# Side-chain substitutions in an antibody against a NIPSNAP domain

The target is a bacterial NIPSNAP domain-containing protein, of which this sequence may represent a single domain.

Target sequence: MITYIELWKAKSTWNDLSKEERENYTNGLGPAIQKLLDNGVQIISWGANDTATVKKVGYDYFAVWSFPSEDAAREFEKMVESVGWHNYFDQVNASGMTTSPQEVIGQMIQAEALAV

The binder is an antibody Fv, with its heavy and light chains each numbered sequentially.

Starting design: VH: EVQLVESGAEVKKPGASVKVSCKASGYRFTEYIMHWVRQAPGQRLEWMGWIIVFADKTKYSQKFQDRVTITRDTSASTAYMELSSLRSEDTAIYYCARDVYIVLGPSSTIINLNIAYWGQGTLVTVSS VL: QSALTQPASVSGSPGQSITISCTGTSSDIGKYNDVSWFQQHPGKAPKLMLYDVSERPSGVSSRFSGSKSGNTASLTISGLQAEDEADYYCSSPVSDSTVVFGGGTKLTVL

Predicted starting complex, target first:
């Protein structure tokens, strides 16, 4: 299981489209997203970033996904490129194997120990 | 698993209205298009209309647009189809059916429309 | 709204392959790759067998395949079985954002 976080913000290329053009683009994403869902990808959450958040990121929206494998995540990234998403949105991602707080904290502690 | 459960059979007189409900489960109700399709006895399937559930936006067949109203209640995960001014020719099984594809925008134009998962059907009989 | 044209009936023997055609126009089948096929047994709701011309939903046998050329889509059933005896319908979106069904084909397995 891979957790995948997208953070994006609209470019002028998106903002300069008409409302109808933006609607048509987003409706065209359905088949690609449905194929992901049919292959075991899950949408965990999508939302708008709250401006009141302490240490907030410089992006307007977030999505959190669960992928069944690294291959599914790489196919997702190819799909995002192929639909021209990056022509309209500036985006950063974070992703990795879904583990536990205990495993993450344990790794953090080991890196501090090695730095001594 | 996607499940669509429709309301029970109805018997109506000419000139009345009927409202059929369709309760959805097993998926995110608001994220898909719901279609309504009818089939008169021994006849072909007839598409009546669709709704983009989250947007409450509809498109109707020209044949039915003066008499059909499609609505939904997102809190109940339920879609509705109302057909008014009933005639004997409206005797049919009425189906709700979900589209294959998730819908992310409220556009009523250029939608990838593939009817997929069907309710069990509701028999509406119109007789005098 | 015009129906898509399907043959009224087709027949075949167990183990044979058959093809059901669905002919439309440049405003529907000729324009879109969103052709769907439905199987309907008597007294039952339609079941999706193919979508997007040739895509099989989970649980549908690989004996069912689809293709499209110009304004005509085709459903092919290989290795015919008795349970394949049913009515078959095609559908397509139309350029005005509506949907049209074919008139239906009764498949008889003899």

The site is a helical stretch of the target from E20 to L37, together with I43 on a strand. All structures and outcomes here are computed, and none reflects a measured affinity.

In the starting model, heavy CDR-H3 lies along the helical stretch, reaching target N27, L29, G30, P31, I33 and Q34. From CDR-H1, heavy Y32 hydrogen-bonds to target Q34, and heavy R28 to the backbone of target I43. Each mutant is made from, and compared with, the best design so far, called the baseline.

## Mutant 1: heavy I102→H and L104→N

The calculation strongly disfavors this pair. In the baseline, heavy I102 rests against target G30 and I33 while its backbone hydrogen-bonds to target Q34, and heavy L104 covers target L29 and I33. The mutant cannot be placed reliably on the target. Polar side chains probably suit this nonpolar patch poorly, although their separate effects are unknown. The starting design remains the baseline.

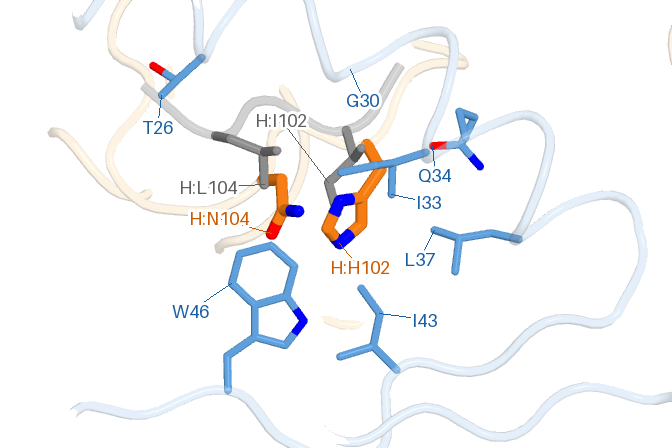
Heavy I102→H and L104→N overlaid on the baseline pose near target G30, I33 and Q34, with old side chains gray, new ones orange and target residues blue. Dashes in these pictures mark polar contacts in a single prediction; the description keeps to bonds found in a majority of the models.

## Mutant 2: heavy T109→A and I110→K

Predicted binding is essentially unchanged. Heavy T109 only grazes target N24 and N27, and alanine gives up that contact, while lysine at heavy 110 brushes target N27 as isoleucine does. Nearby, heavy S108 gains a hydrogen bond to target N27 and heavy N112 loses its packing against target P31. Neither original side chain appears to contribute much. The baseline stays.

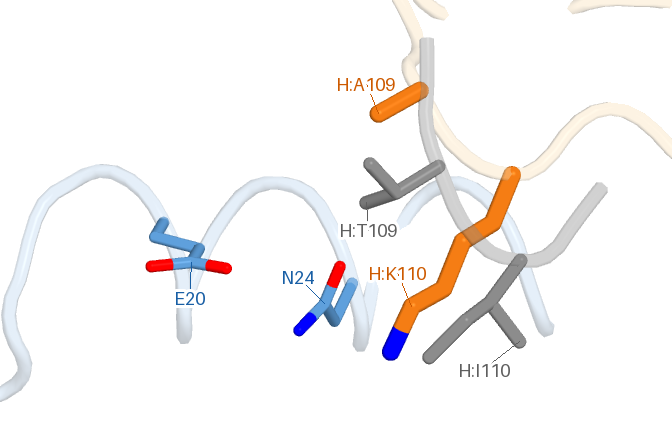
Heavy T109→A and I110→K with target E20 and N24.

## Mutant 3: heavy V100→L and T109→N

This mutant is predicted to bind better. Leucine at heavy 100, like valine, only skims target Q34. Heavy N109, however, replaces threonine's glancing contacts with a hydrogen bond to target E20 and a backbone hydrogen bond to target N27. An amide is a good donor to a carboxylate, so the asparagine is the likelier source of the gain, though it is not tested alone. Both substitutions enter the baseline.

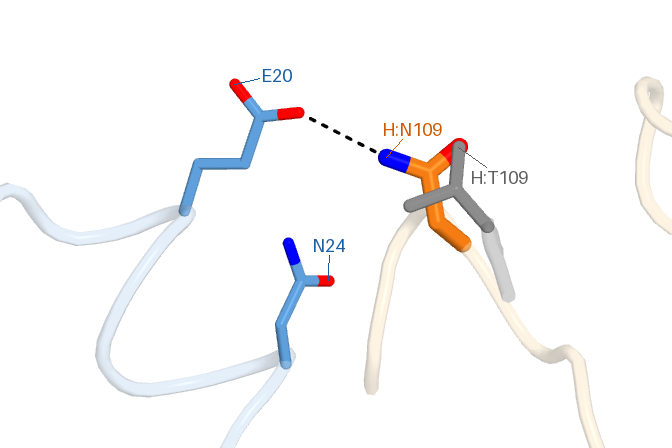
Heavy T109→N with target E20 and N24.

## Mutant 4: heavy L104→G and N109→E

Predicted binding falls sharply, and the model offers no dependable arrangement of the complex. Glycine removes the heavy-chain leucine that covers target L29 and I33. Glutamate at heavy 109 would put a negative charge where asparagine bonds to the acidic target E20. Lost packing, repulsion or both could be responsible, and neither substitution is kept.

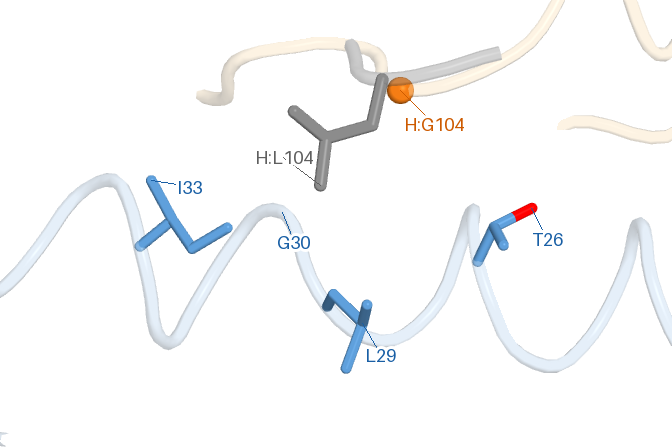
Heavy L104→G overlaid on the baseline pose, with target T26, L29, G30 and I33.

## Mutant 5: heavy Y101→L and L104→P

Together these substitutions are heavily disfavored by the calculation. Heavy Y101 ordinarily lies against target P31 and Q34, and heavy L104 against target L29 and I33, but the mutant's position is too uncertain to assign contacts. Both replacements are nonpolar, which suggests that shape matters as well: leucine lacks tyrosine's flat ring, and proline is short and restricts the backbone. The baseline is retained.

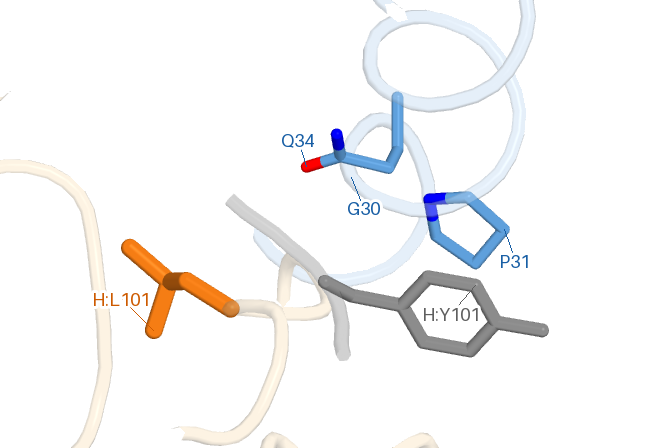
Heavy Y101→L superimposed on the baseline pose, with target G30, P31 and Q34.

## Mutant 6: heavy Y32→N and S107→A

The prediction is for much worse binding, with no trustworthy binding geometry. In the baseline, heavy Y32 both packs against and hydrogen-bonds to target Q34, while heavy S107 contacts target E23 and hydrogen-bonds to target N27. Asparagine may be too short to stand in for tyrosine, and alanine lacks serine's hydroxyl. The pair does not reveal which loss matters more, and both are discarded.

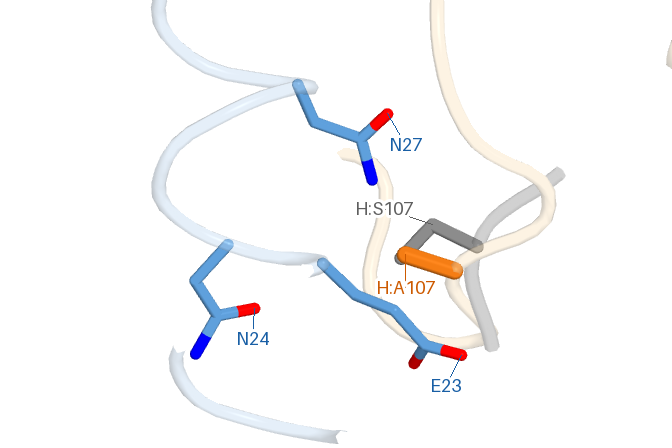
Heavy S107→A with target E23, N24 and N27.

## Mutant 7: heavy E31→Y

The calculation favors this substitution. Heavy E31, in CDR-H1, has no persistent contact with the target, whereas tyrosine packs against target I43. A broad aromatic ring plausibly suits this nonpolar side chain better than a carboxylate does. Because nothing else is altered, the gain can be assigned to heavy Y31, which joins the baseline.

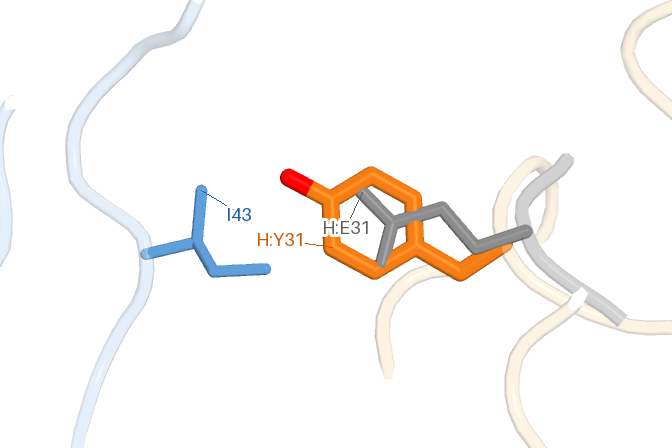
Heavy E31→Y with target I43.

## Mutant 8: heavy L100→E and Y101→S

This combination is predicted to bind far worse and cannot be positioned with confidence. Heavy L100 has only marginal contact with target Q34, but glutamate introduces a charge beside the interface. Serine at heavy 101 removes the ring that covers target P31 and Q34. The missing ring is a plausible cause, though the charge may also contribute. The baseline stands.

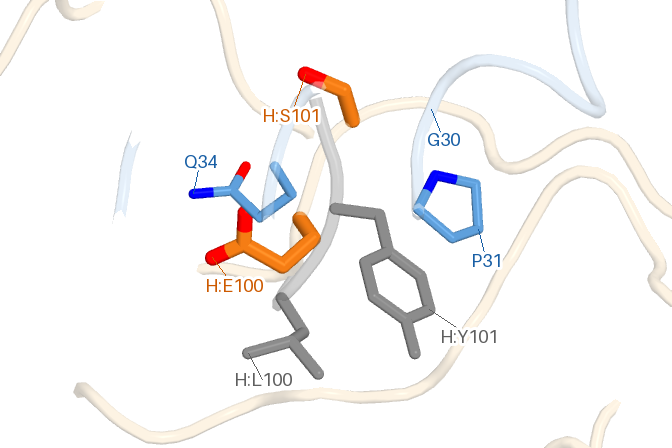
Heavy L100→E and Y101→S overlaid on the baseline pose, with target G30, P31 and Q34.

## Mutant 9: heavy S108→Q

The calculation shows no real preference. Heavy S108 does not consistently touch the target, and neither does the longer glutamine. Its amide apparently finds no partner there, so serine is kept.

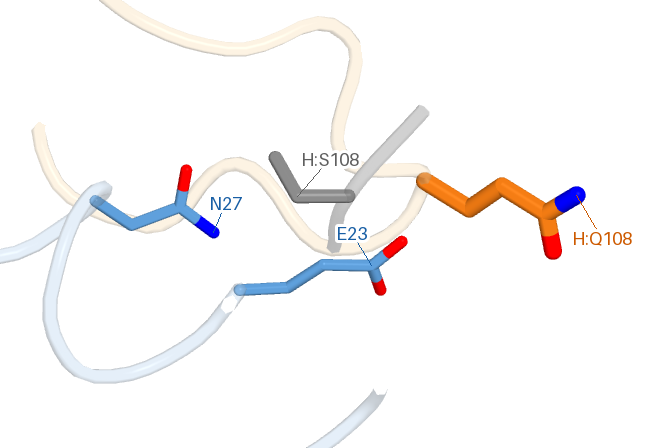
Heavy S108→Q with target E23 and N27.

## Mutant 10: heavy Y101→F

Predicted binding holds steady. Phenylalanine at heavy 101 lies against target P31 and Q34 just as tyrosine does. The hydroxyl therefore seems dispensable, with the ring supplying the useful surface, as aromatic rings often do against proline. This agrees with mutants 5 and 8, although both carry an additional substitution. Tyrosine stays in the baseline.

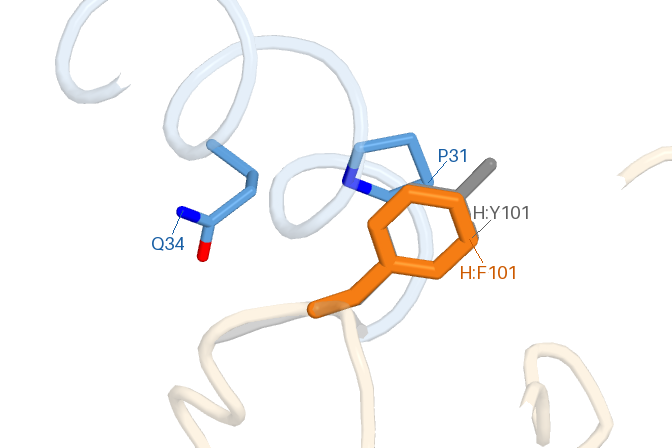
Heavy Y101→F with target P31 and Q34.

## Mutant 11: heavy R28→K and Y101→P

The pair is strongly disfavored, and no reliable model of the complex emerges. Lysine preserves the charge of heavy R28 but may not reproduce its hydrogen bond to the backbone of target I43. Proline at heavy 101 removes the ring from target P31 and Q34 and may distort CDR-H3. Since that alone could explain the result, little can be concluded about heavy R28. Neither substitution is adopted.

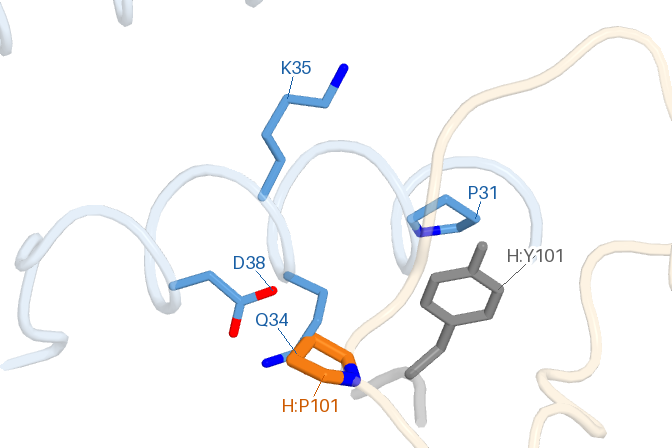
Heavy Y101→P superimposed on the baseline pose, with target P31, Q34, K35 and D38.

## Mutant 12: heavy S108→Y

This mutant is predicted to bind about as well as the baseline. Tyrosine at heavy 108, like serine and glutamine, forms no lasting contact with the target. In contrast to heavy Y31, this ring seems to have no surface to rest on. The baseline is unchanged.

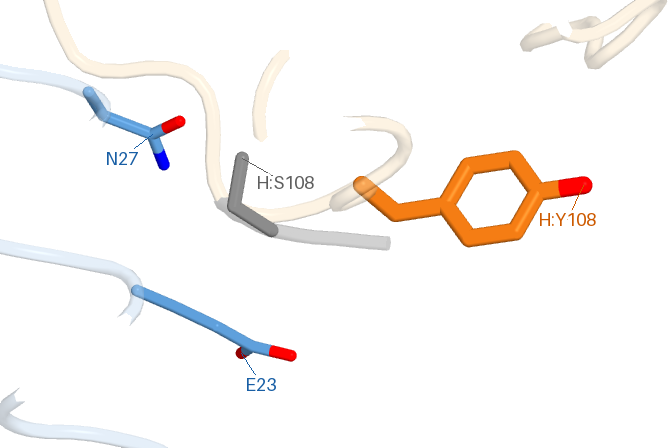
Heavy S108→Y with target E23 and N27.

## Mutant 13: heavy S107→G and I110→L

The calculation is indifferent to this pair. In the current baseline, heavy S107 only brushes target E23, and glycine lightly touches target E23 and N27. Leucine at heavy 110 keeps isoleucine's faint contact with target N27. Tolerance of glycine suggests that the serine hydroxyl is not essential, which points toward heavy Y32→N as the larger problem in mutant 6 without proving it. The baseline carries on unaltered.

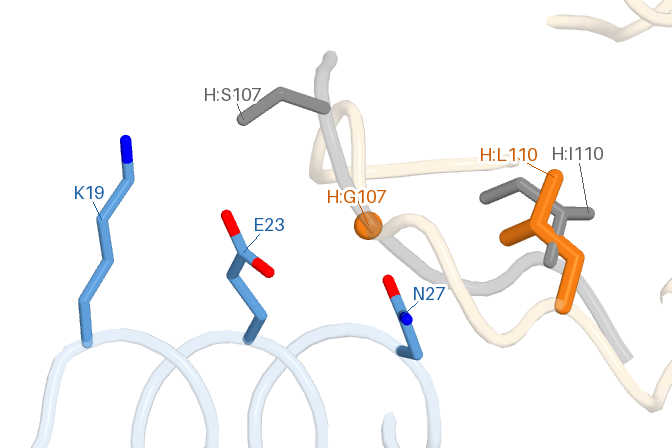
Heavy S107→G and I110→L with target K19, E23 and N27.

## Mutant 14: heavy S108→D and I110→N

Better binding is predicted for this mutant. Where heavy I110 only grazes target N27, asparagine packs against target N24 and hydrogen-bonds to its backbone. Heavy D108 comes into light contact with target N27, which serine does not, and the backbone of heavy S107 gains a hydrogen bond to that same residue. A compact amide may fit this polar surface better than isoleucine, leucine or lysine, but the aspartate could also help by repositioning the loop. Both substitutions pass into the baseline.

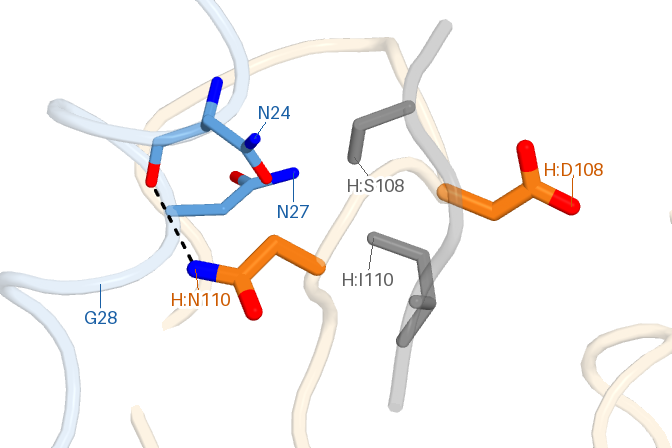
Heavy S108→D and I110→N with target N24, N27 and G28, the previous binder overlaid on the new pose.

## Mutant 15: light Y32→H and S97→A

There is no appreciable change in predicted binding. These positions, in CDR-L1 and CDR-L3, lack sustained target contact before and after substitution. Heavy N112 loses its packing against target P31, an indirect effect that the contacts do not explain. As in mutant 2, that loss carries no evident cost. The light chain is left as it was.

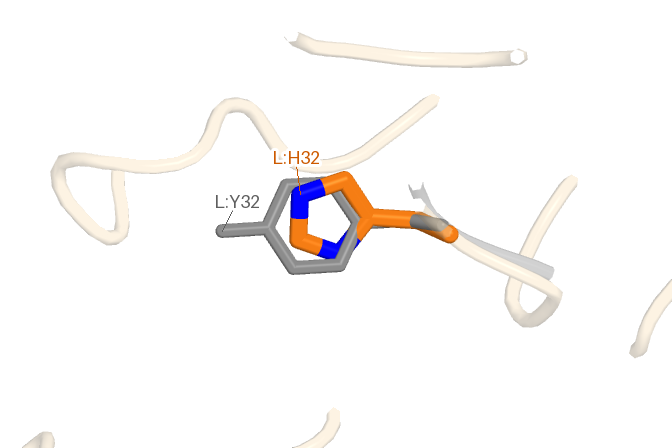
Light Y32→H, with no target residue near enough to be drawn.

## Mutant 16: heavy L100→F and L104→V

This mutant is predicted to bind worse. Phenylalanine at heavy 100 packs against target Q34, which leucine only skims. Valine at heavy 104, however, gives up leucine's close fit to target L29 and I33 and merely brushes target T26 and I33. The shorter side chain probably costs more than the new ring can recover, though phenylalanine may bring strain of its own. The baseline is kept.

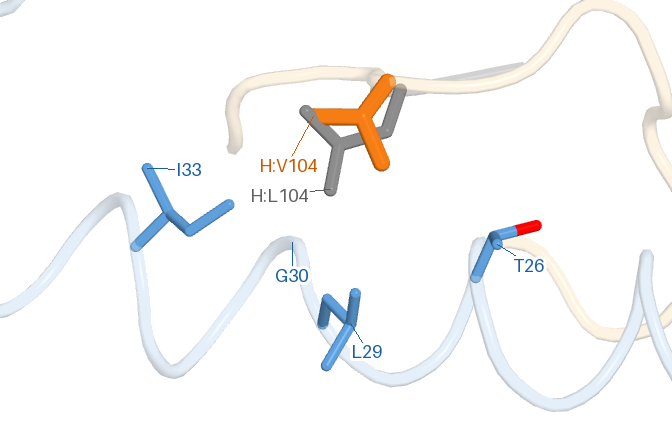
Heavy L104→V with target T26, L29, G30 and I33.

## The resulting design

The best design is mutant 14, carrying heavy E31→Y, V100→L, S108→D, T109→N and I110→N. It is predicted to bind far better than the starting design, and its interface is modelled with confidence.

Final design: VH: EVQLVESGAEVKKPGASVKVSCKASGYRFTYYIMHWVRQAPGQRLEWMGWIIVFADKTKYSQKFQDRVTITRDTSASTAYMELSSLRSEDTAIYYCARDLYIVLGPSDNNINLNIAYWGQGTLVTVSS VL: QSALTQPASVSGSPGQSITISCTGTSSDIGKYNDVSWFQQHPGKAPKLMLYDVSERPSGVSSRFSGSKSGNTASLTISGLQAEDEADYYCSSPVSDSTVVFGGGTKLTVL

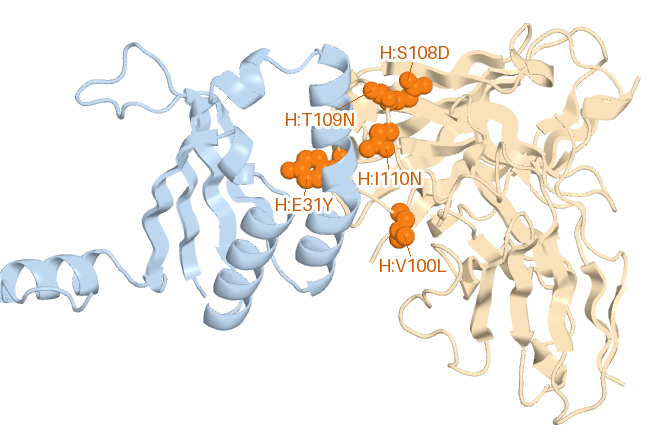
The whole final complex, with the target pale blue, the binder pale orange and side chains that differ from the start as orange spheres.

## What the target asks of a binder

The predictions favor nonpolar packing over target L29 to Q34. Heavy 101 calls for an aromatic ring, tyrosine or phenylalanine, against target P31 and Q34. Heavy I102 and L104 supply aliphatic bulk over target L29, G30 and I33, while heavy Y32 and the backbone of heavy I102 hydrogen-bond to target Q34. Every mutant that makes these positions smaller or more polar is disfavored, so such substitutions, including glycine and proline, are best avoided. Each was paired with another, however, so individual costs remain inferred.

Around target E23, N24 and N27, the predictions favor small polar residues. Heavy S107 hydrogen-bonds to target E23, the backbones of heavy S107 and N109 to target N27, and heavy N110 to the backbone of target N24. Glutamate at heavy 109 is suspect, and extra bulk at heavy 108 brings no predicted gain.

Tyrosine at heavy 31 is favored on its own, although its contact with target I43 is not among those of the final model. Neither are the earlier bonds from heavy R28 to target I43 and heavy N109 to target E20. The calculations most consistently favor an aromatic and aliphatic core on the target's helical surface, with compact hydrogen-bonding residues beside it.